# A nanobody against a Marinobacterium NAD(+) diphosphatase

The target is an NAD(+) diphosphatase, or possibly one domain of it, from an unclassified Marinobacterium. The site consists mostly of loops, with contributions from strands and helices, and mixes charged, polar and aromatic side chains.

Target sequence: MKLLLAHGNRLLAFDPGRQMEFDRIGVASIVDSETEIERFTVLPGVSLIRLSVAPEDSKVVDLRAELQNSDAERFQMLSRAQQLLSWRVNHQFCGRCGTEKRFGSTEMVLICPSCTHHAYPRISPCIITLVEDGDRILLAHNARFDENRFSTLAGFVEAGESVEQAVAREIKEEAGVDIGEFRYFKSQAWPFPDSLMLAFFAQYQGGELQPDGVEITEARWFTRDELNSVTLPPKFSISRQLIDDWVNRSS

Starting nanobody (VHH): QVKLEESGGGLVQAGRSLRLSCAASEHWHSIEEMGWFRQAPGKERESVAVIDSEGGETSYADSVKGRFTISRDNAKKTLYLQMNSLKPEDTAVYYCAAAFWGDDFYSSWGQGTQVTVSS

The predicted pose of the binder on its target:
Amino acid sequence: MKLLLAHGNRLLAFDPGRQMEFDRIGVASIVDSETEIERFTVLPGVSLIRLSVAPEDSKVVDLRAELQNSDAERFQMLSRAQQLLSWRVNHQFCGRCGTEKRFGSTEMVLICPSCTHHAYPRISPCIITLVEDGDRILLAHNARFDENRFSTLAGFVEAGESVEQAVAREIKEEAGVDIGEFRYFKSQAWPFPDSLMLAFFAQYQGGELQPDGVEITEARWFTRDELNSVTLPPKFSISRQLIDDWVNRSS
Amino acid sequence: QVKLEESGGGLVQAGRSLRLSCAASEHWHSIEEMGWFRQAPGKERESVAVIDSEGGETSYADSVKGRFTISRDNAKKTLYLQMNSLKPEDTAVYYCAAAFWGDDFYSSWGQGTQVTVSS
């Protein structure tokens, strides 16, 4: 049984070694039992304990750093723990009647005891798309990026949309181009606070580059050689993984 | 483009304090998380302290916990790092950075400010 500790909306770690995972004996040695608010299952054999007071020797986890240095199993555990924690904290009260919700008995759901409204964990899908045209790809500079940084096009799926519609809409809105075929590359949980990042390759089909001028300040086609002239996303970013996958294909 | 401008660096004796400031010129309300990072000569850049925008939750590197405090002022659109009990090993260029809603990386960085701690 692995036990994770949290206070407020954050996971906790302890020195030495930024220890985050404990057994029952370990928890008893560092946590006053009167401070436990609740606990819930994150995964089979993994539970999260919410505390009313952070233990004196604890520190708040830098989750972005922990995720960057995690293998796939740890990435899933920490991402799920944080997304469930955020969900429990942010959906504590019923949106219909204001009554504090309780965990359901058989699945991960919060149920209002007054009006029976159900709230399941919130997951916000975000598409990330690399548009290809032969030996070149489309990258964009977002108004919020530092100078000379270019990345893939991204946006959240809107209410009523399929993923396919969101991909086409974002590319058209942000860069002014039409796409044809596209294919799924991979996805990644992103617990800040509740994103699911969905990555695609898409084929350019037509249209002239027309960045929207508000969010996207520049859109450009890049050959492999031209990628050296700009700052790309860091290697752990799913946007960078799309770019690196394309760069490494047999020409 | 977001411009992050650090200030407050300089030369300081060990055991003394400094406060760094980072002014954000645009897009303050779109920032999901901000942080201070540092890079000493010949070393990799490391995270020092981070603060999120919603809850004001903070996280610190082991080497600075209890000595450094990160904070933000929404009215001034400014991030701060209060550095107390400075040590020679704190000598580095300090960078401000921001991650925005929808980003899986820090996409905006300041130019850096030098902090030098003499013994």

All structures and binding outcomes described here come from computation, not experiment. Numbering runs sequentially along each chain rather than following an antibody scheme. Each variant is made from, and compared with, the parent sequence, meaning the best nanobody so far.

## Asp103Trp and Asp104Gln

In the binder's CDR3 loop, Asp103 forms a salt bridge with target Arg144 and a backbone hydrogen bond to target Trp190. Neighbouring Asp104 rests against target Trp190, Met197 and Ser237, hydrogen-bonding to Ser237 and the Ile238 backbone.

The variant is predicted to bind more tightly and becomes the parent sequence. Trp103 lies against target Asn142, Phe145 and Ser151, while Gln104 keeps the packing and the Ile238 bond but trades the Ser237 bond for one to target Gln188. Added aromatic surface and longer polar reach may both contribute.

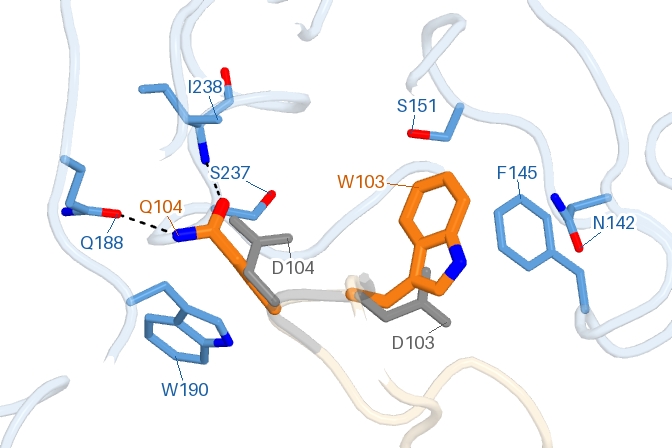
Asp103Trp and Asp104Gln near target Phe145, Gln188 and Trp190, with old side chains gray, new ones orange and target residues blue. Dashes in these pictures mark polar contacts in a single prediction; some don't hold up in repeat predictions, and the text doesn't count them.

## Glu33Asp and Gln104Phe

Glu33 in CDR1 pairs with target Arg64 but sits near the like-charged target Asp62. Binder Gln104 hydrogen-bonds to target Gln188 and Ile238.

Predicted binding is much weaker, and no reliable pose emerges. Phenylalanine cannot supply glutamine's hydrogen bonds, a plausible cost, though the shorter acid may also matter.

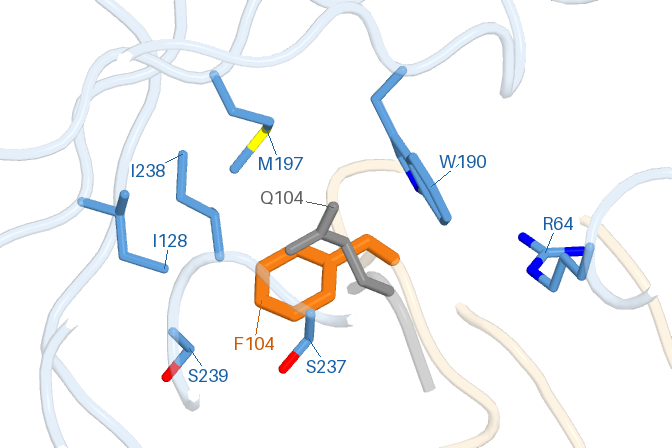
Gln104Phe with target Trp190, Met197, Ser237 and Ile238.

## Trp103Glu and Gln104Gly

Binder Trp103 touches target Asn142, Phe145 and Ser151, and binder Gln104 lies along target Trp190 and Met197.

This variant is predicted to bind far more weakly. Its placement is uncertain, but losing both the indole and the glutamine side chain probably removes much of the loop's packing.

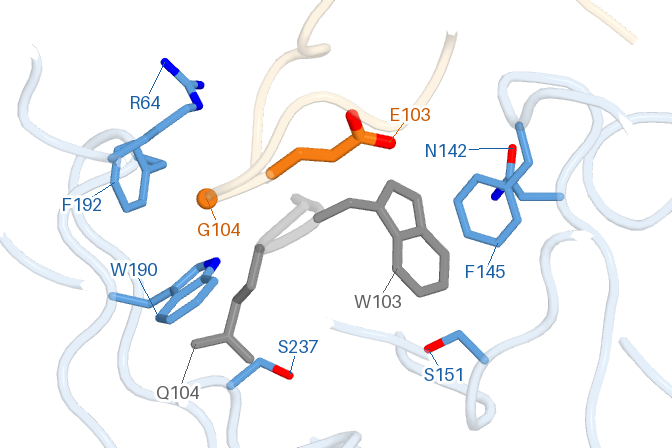
Trp103Glu and Gln104Gly with target Asn142, Phe145 and Trp190.

## Trp103Glu and Gln104Ala

Glutamate again replaces the tryptophan beside target Phe145, while alanine replaces the glutamine that reaches target Gln188.

The result is much weaker predicted binding, without a dependable pose. Glycine's flexibility alone is therefore unlikely to explain the previous outcome.

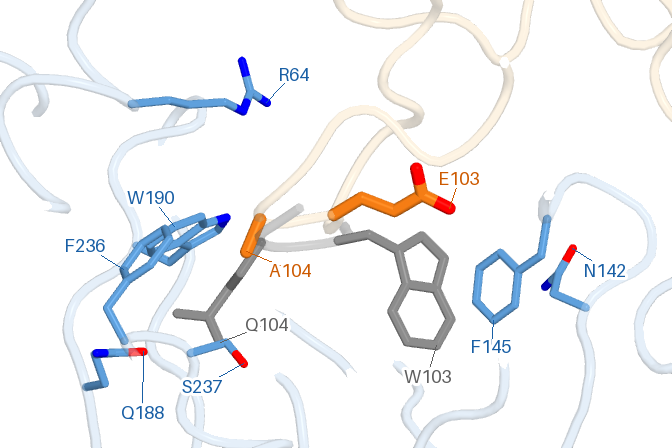
Trp103Glu and Gln104Ala with target Phe145, Gln188 and Trp190.

## Phe100Asp and Phe105Tyr

In CDR3, Phe100 leans on target Arg144, and Phe105 on target Phe145, Pro233 and Pro234.

Predicted binding is far weaker, and the complex cannot be modelled with confidence. Both mutations add polarity where nonpolar packing may be preferred.

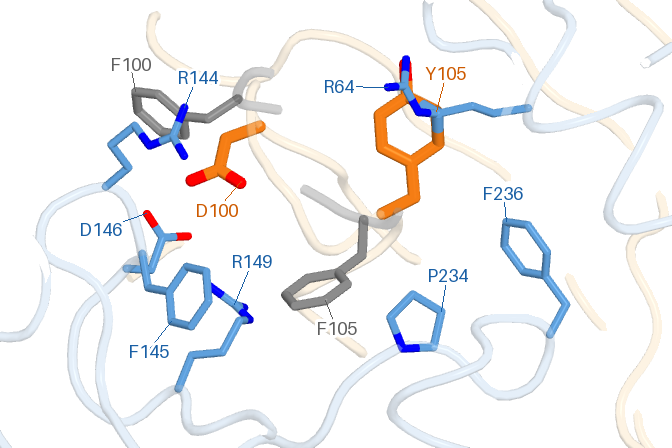
Phe100Asp and Phe105Tyr with target Arg144, Phe145 and Pro234.

## Ser108Val

Ser108, at the end of CDR3, only grazes target Arg144 and Asp146.

With valine, the nanobody is predicted to bind more tightly, and the mutation is carried forward. Val108 settles against target Asp146 and binder Tyr106 meets target Arg64, although binder Trp103 leaves target Asn142. The branched side chain may improve the fit or steady an extended backbone.

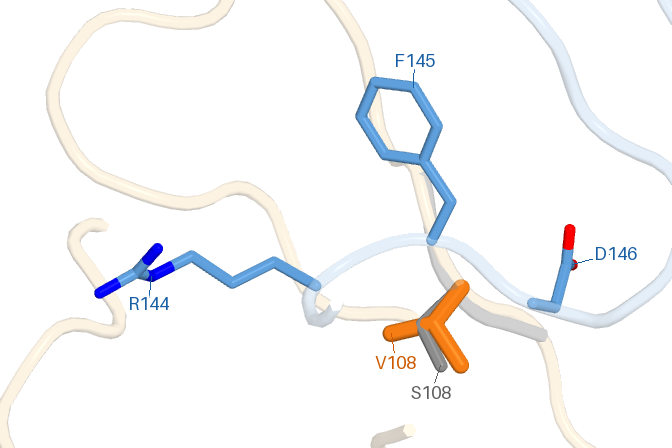
Ser108Val with target Arg144, Phe145 and Asp146.

## Glu54Met and Phe100Asp

Glu54 in CDR2 makes no persistent contact with the target, whereas binder Phe100 rests on target Arg144.

The pair makes predicted binding much weaker. Met54 remains unengaged, Asp100 gains a salt bridge to Arg144, and binder Val2 and His27 lose contacts with target Ala143 as the N-terminus shifts. A new charge pair apparently need not make up for a lost ring, though Met54 could share the cost.

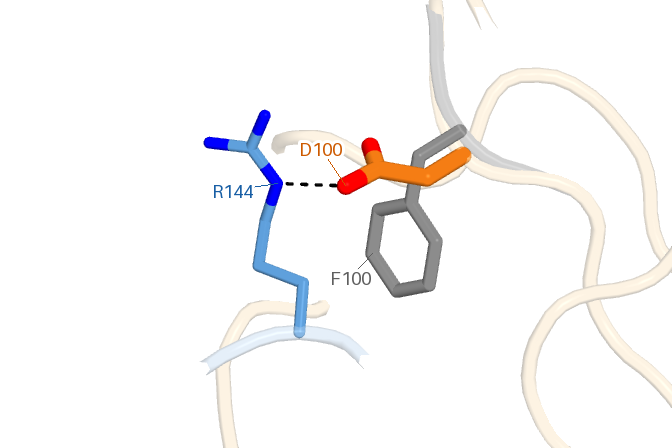
Phe100Asp with target Arg144.

## Glu32Trp and Phe100Leu

Glu32 in CDR1 forms a salt bridge with target Arg64 and touches target Phe192. Binder Phe100 contacts target Arg144.

This variant is predicted to bind more weakly. Trp32 meets target Phe192 and Pro193, and Leu100 meets target Arg144 and Phe145. The extra packing may not repay the loss of the salt bridge and of contacts made by binder Gln1, Val2 and His27.

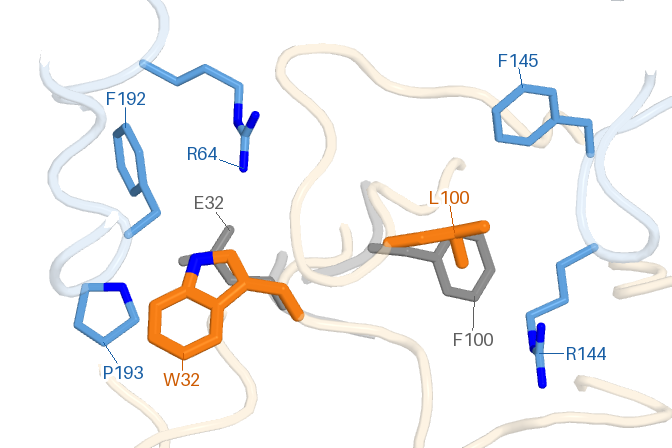
Glu32Trp and Phe100Leu with target Arg64, Arg144 and Phe192.

## Glu32Ala and Val108Pro

Binder Glu32 pairs with target Arg64, and binder Val108 sits against target Asp146.

Weaker binding is predicted. Both new residues merely brush the target, and binder Ser30 loses a hydrogen bond to target Arg144. The missing salt bridge is again a candidate cause, but its effect cannot be separated from proline's.

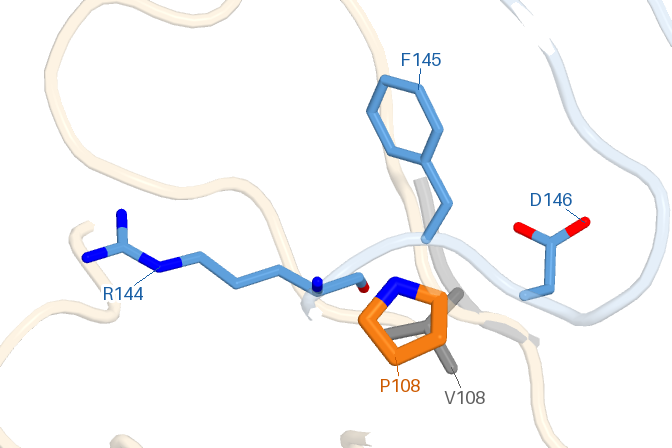
Val108Pro with target Arg144, Phe145 and Asp146.

## Phe100Trp

This mutation enlarges the binder ring that lies against target Arg144.

Predicted binding is weaker. Trp100 keeps that packing and adds a hydrogen bond to the arginine's backbone, so the contacts do not explain the result.

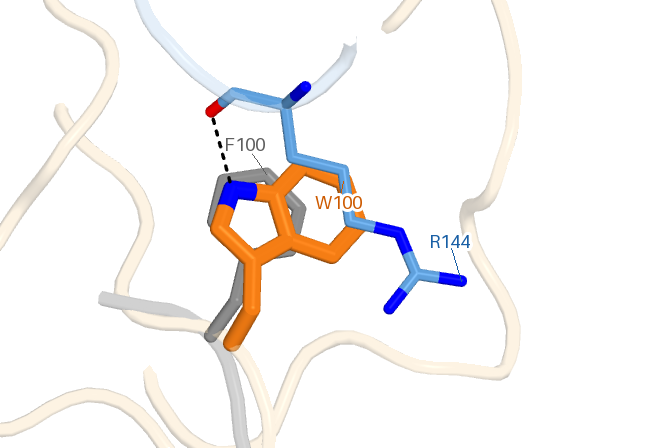
Phe100Trp with target Arg144.

## Glu33Ala and Gly102Pro

Binder Glu33 lies near both the attracting Arg64 and the repelling Asp62 of the target. Gly102 in CDR3 hardly reaches target Phe156 and Met197.

Predicted binding is stronger, and both mutations join the parent sequence. Pro102 fits against target Cys126 and Phe156. Ala33 gives up its salt bridge, but binder Asp52 now pairs with target Arg64. Relief of repulsion, new packing and a stiffer loop could each help, despite binder Trp101 losing its packing against target Phe192 and Pro193.

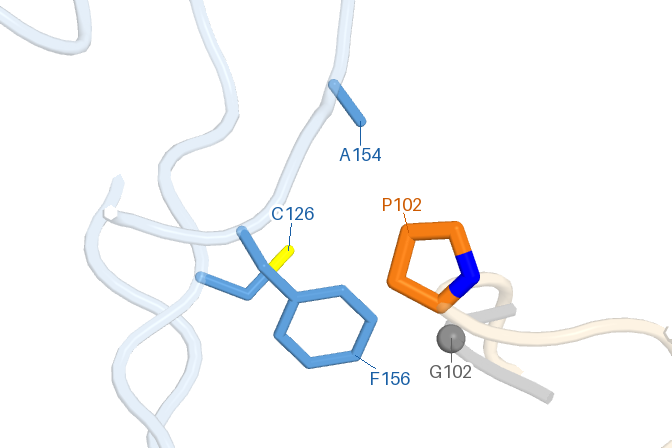
Gly102Pro with target Cys126, Ala154 and Phe156.

## Glu57Ser and Phe105Tyr

Glu57 in CDR2 touches target Asn9 and Arg10, while binder Phe105 sits among target Phe145, Pro233 and Pro234.

The nanobody is now predicted to bind much more weakly, even though Ser57 hydrogen-bonds to target Arg10 and Tyr105 to target Ser151. Binder Asp52 loses its salt bridge to target Arg64. That loss, or the cost of stripping water from the tyrosine hydroxyl, may outweigh the new bonds.

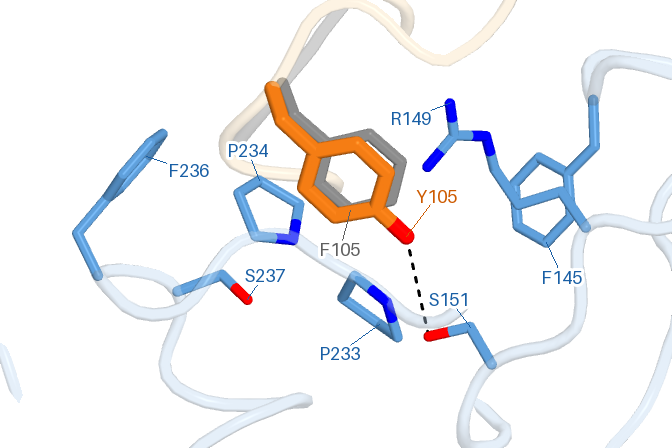
Phe105Tyr with target Ser151, Pro233 and Pro234.

## Phe100Trp and Phe105Tyr

Both CDR3 phenylalanines change, one beside target Arg144 and the other beside target Pro233 and Pro234.

Far weaker binding is predicted, with no trustworthy pose. Trp100 was unfavourable alone in an earlier parent sequence. Every variant containing Tyr105 fares much worse, although none isolates it.

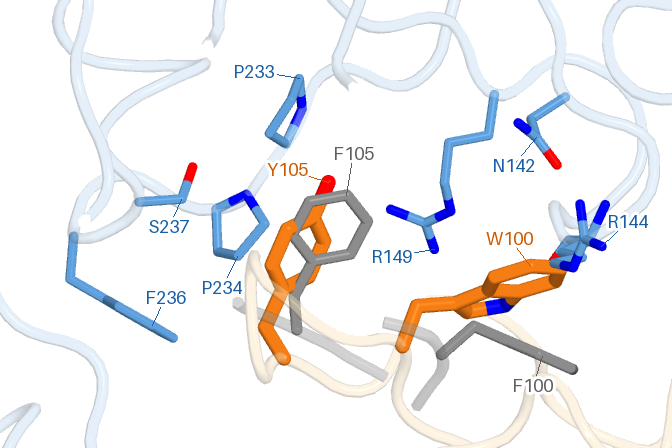
Phe100Trp and Phe105Tyr, overlaid on the earlier design's pose, with target Arg144, Pro233 and Pro234.

## Val108Tyr

Binder Val108 rests against target Asp146.

The tyrosine variant is predicted to bind more weakly. Its ring also reaches target Phe145, but binder Phe105 loses that same partner and binder Trp103 parts from target Ser151. The added bulk may unsettle neighbouring packing.

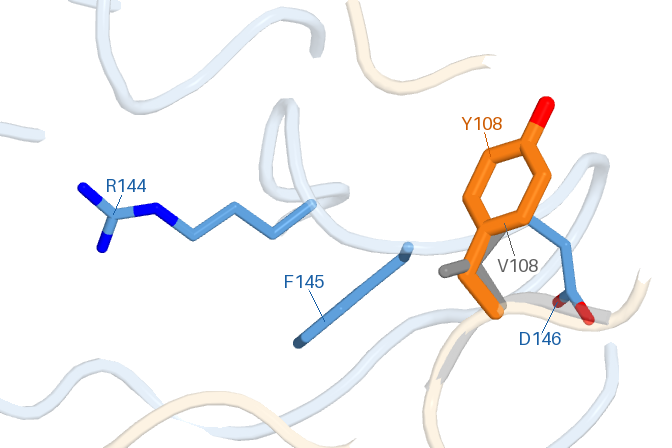
Val108Tyr with target Arg144, Phe145 and Asp146.

## Trp103Asn and Gln104Tyr

In the parent sequence, Trp103 contacts target Phe145, Ser151 and Ala154, while Gln104 bonds to target Gln188 and Ile238.

Predicted binding is much weaker, and the pose is unresolved. Asparagine probably covers too little surface, and tyrosine may not fit where glutamine does.

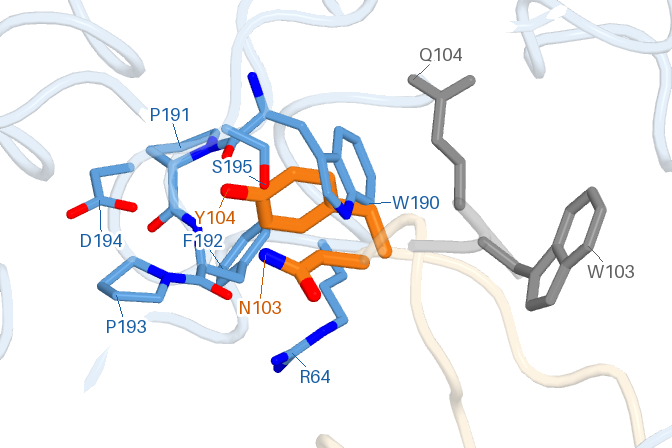
Trp103Asn and Gln104Tyr, overlaid on the earlier design's pose, with target Arg64, Trp190 and Phe192.

## What the target wants from a binder

The best design carries Glu33Ala, Gly102Pro, Asp103Trp, Asp104Gln and Ser108Val. It is predicted to bind much more tightly than the starting nanobody, with moderate confidence in the modelled interface.

Final sequence: QVKLEESGGGLVQAGRSLRLSCAASEHWHSIEAMGWFRQAPGKERESVAVIDSEGGETSYADSVKGRFTISRDNAKKTLYLQMNSLKPEDTAVYYCAAAFWPWQFYSVWGQGTQVTVSS

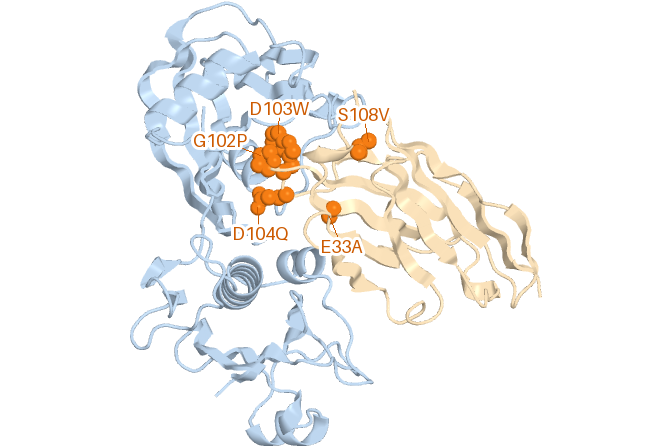
The final complex, with the target pale blue, the binder pale orange and side chains that differ from the start as orange spheres.

The predictions favour an interface carried by a largely aromatic CDR3. They prefer Phe100 against target Arg144, Pro102 against target Cys126 and Phe156, Trp103 against target Phe145, and Phe105 against target Pro233 and Pro234. Binder position 104 suits an amide that reaches target Gln188 and the Ile238 backbone, and position 108 suits a compact valine. Around target Arg64, they favour keeping the binder's acids at 32 and 52, with a small neutral residue at 33.

They disfavour replacing the binder's Trp103 and Gln104 pair, adding a hydroxyl at 105, or enlarging 100 or 108, even where new contacts appear. Only positions 100 and 108 are tested singly, so the other preferences are inferred from paired mutations and modelled contacts.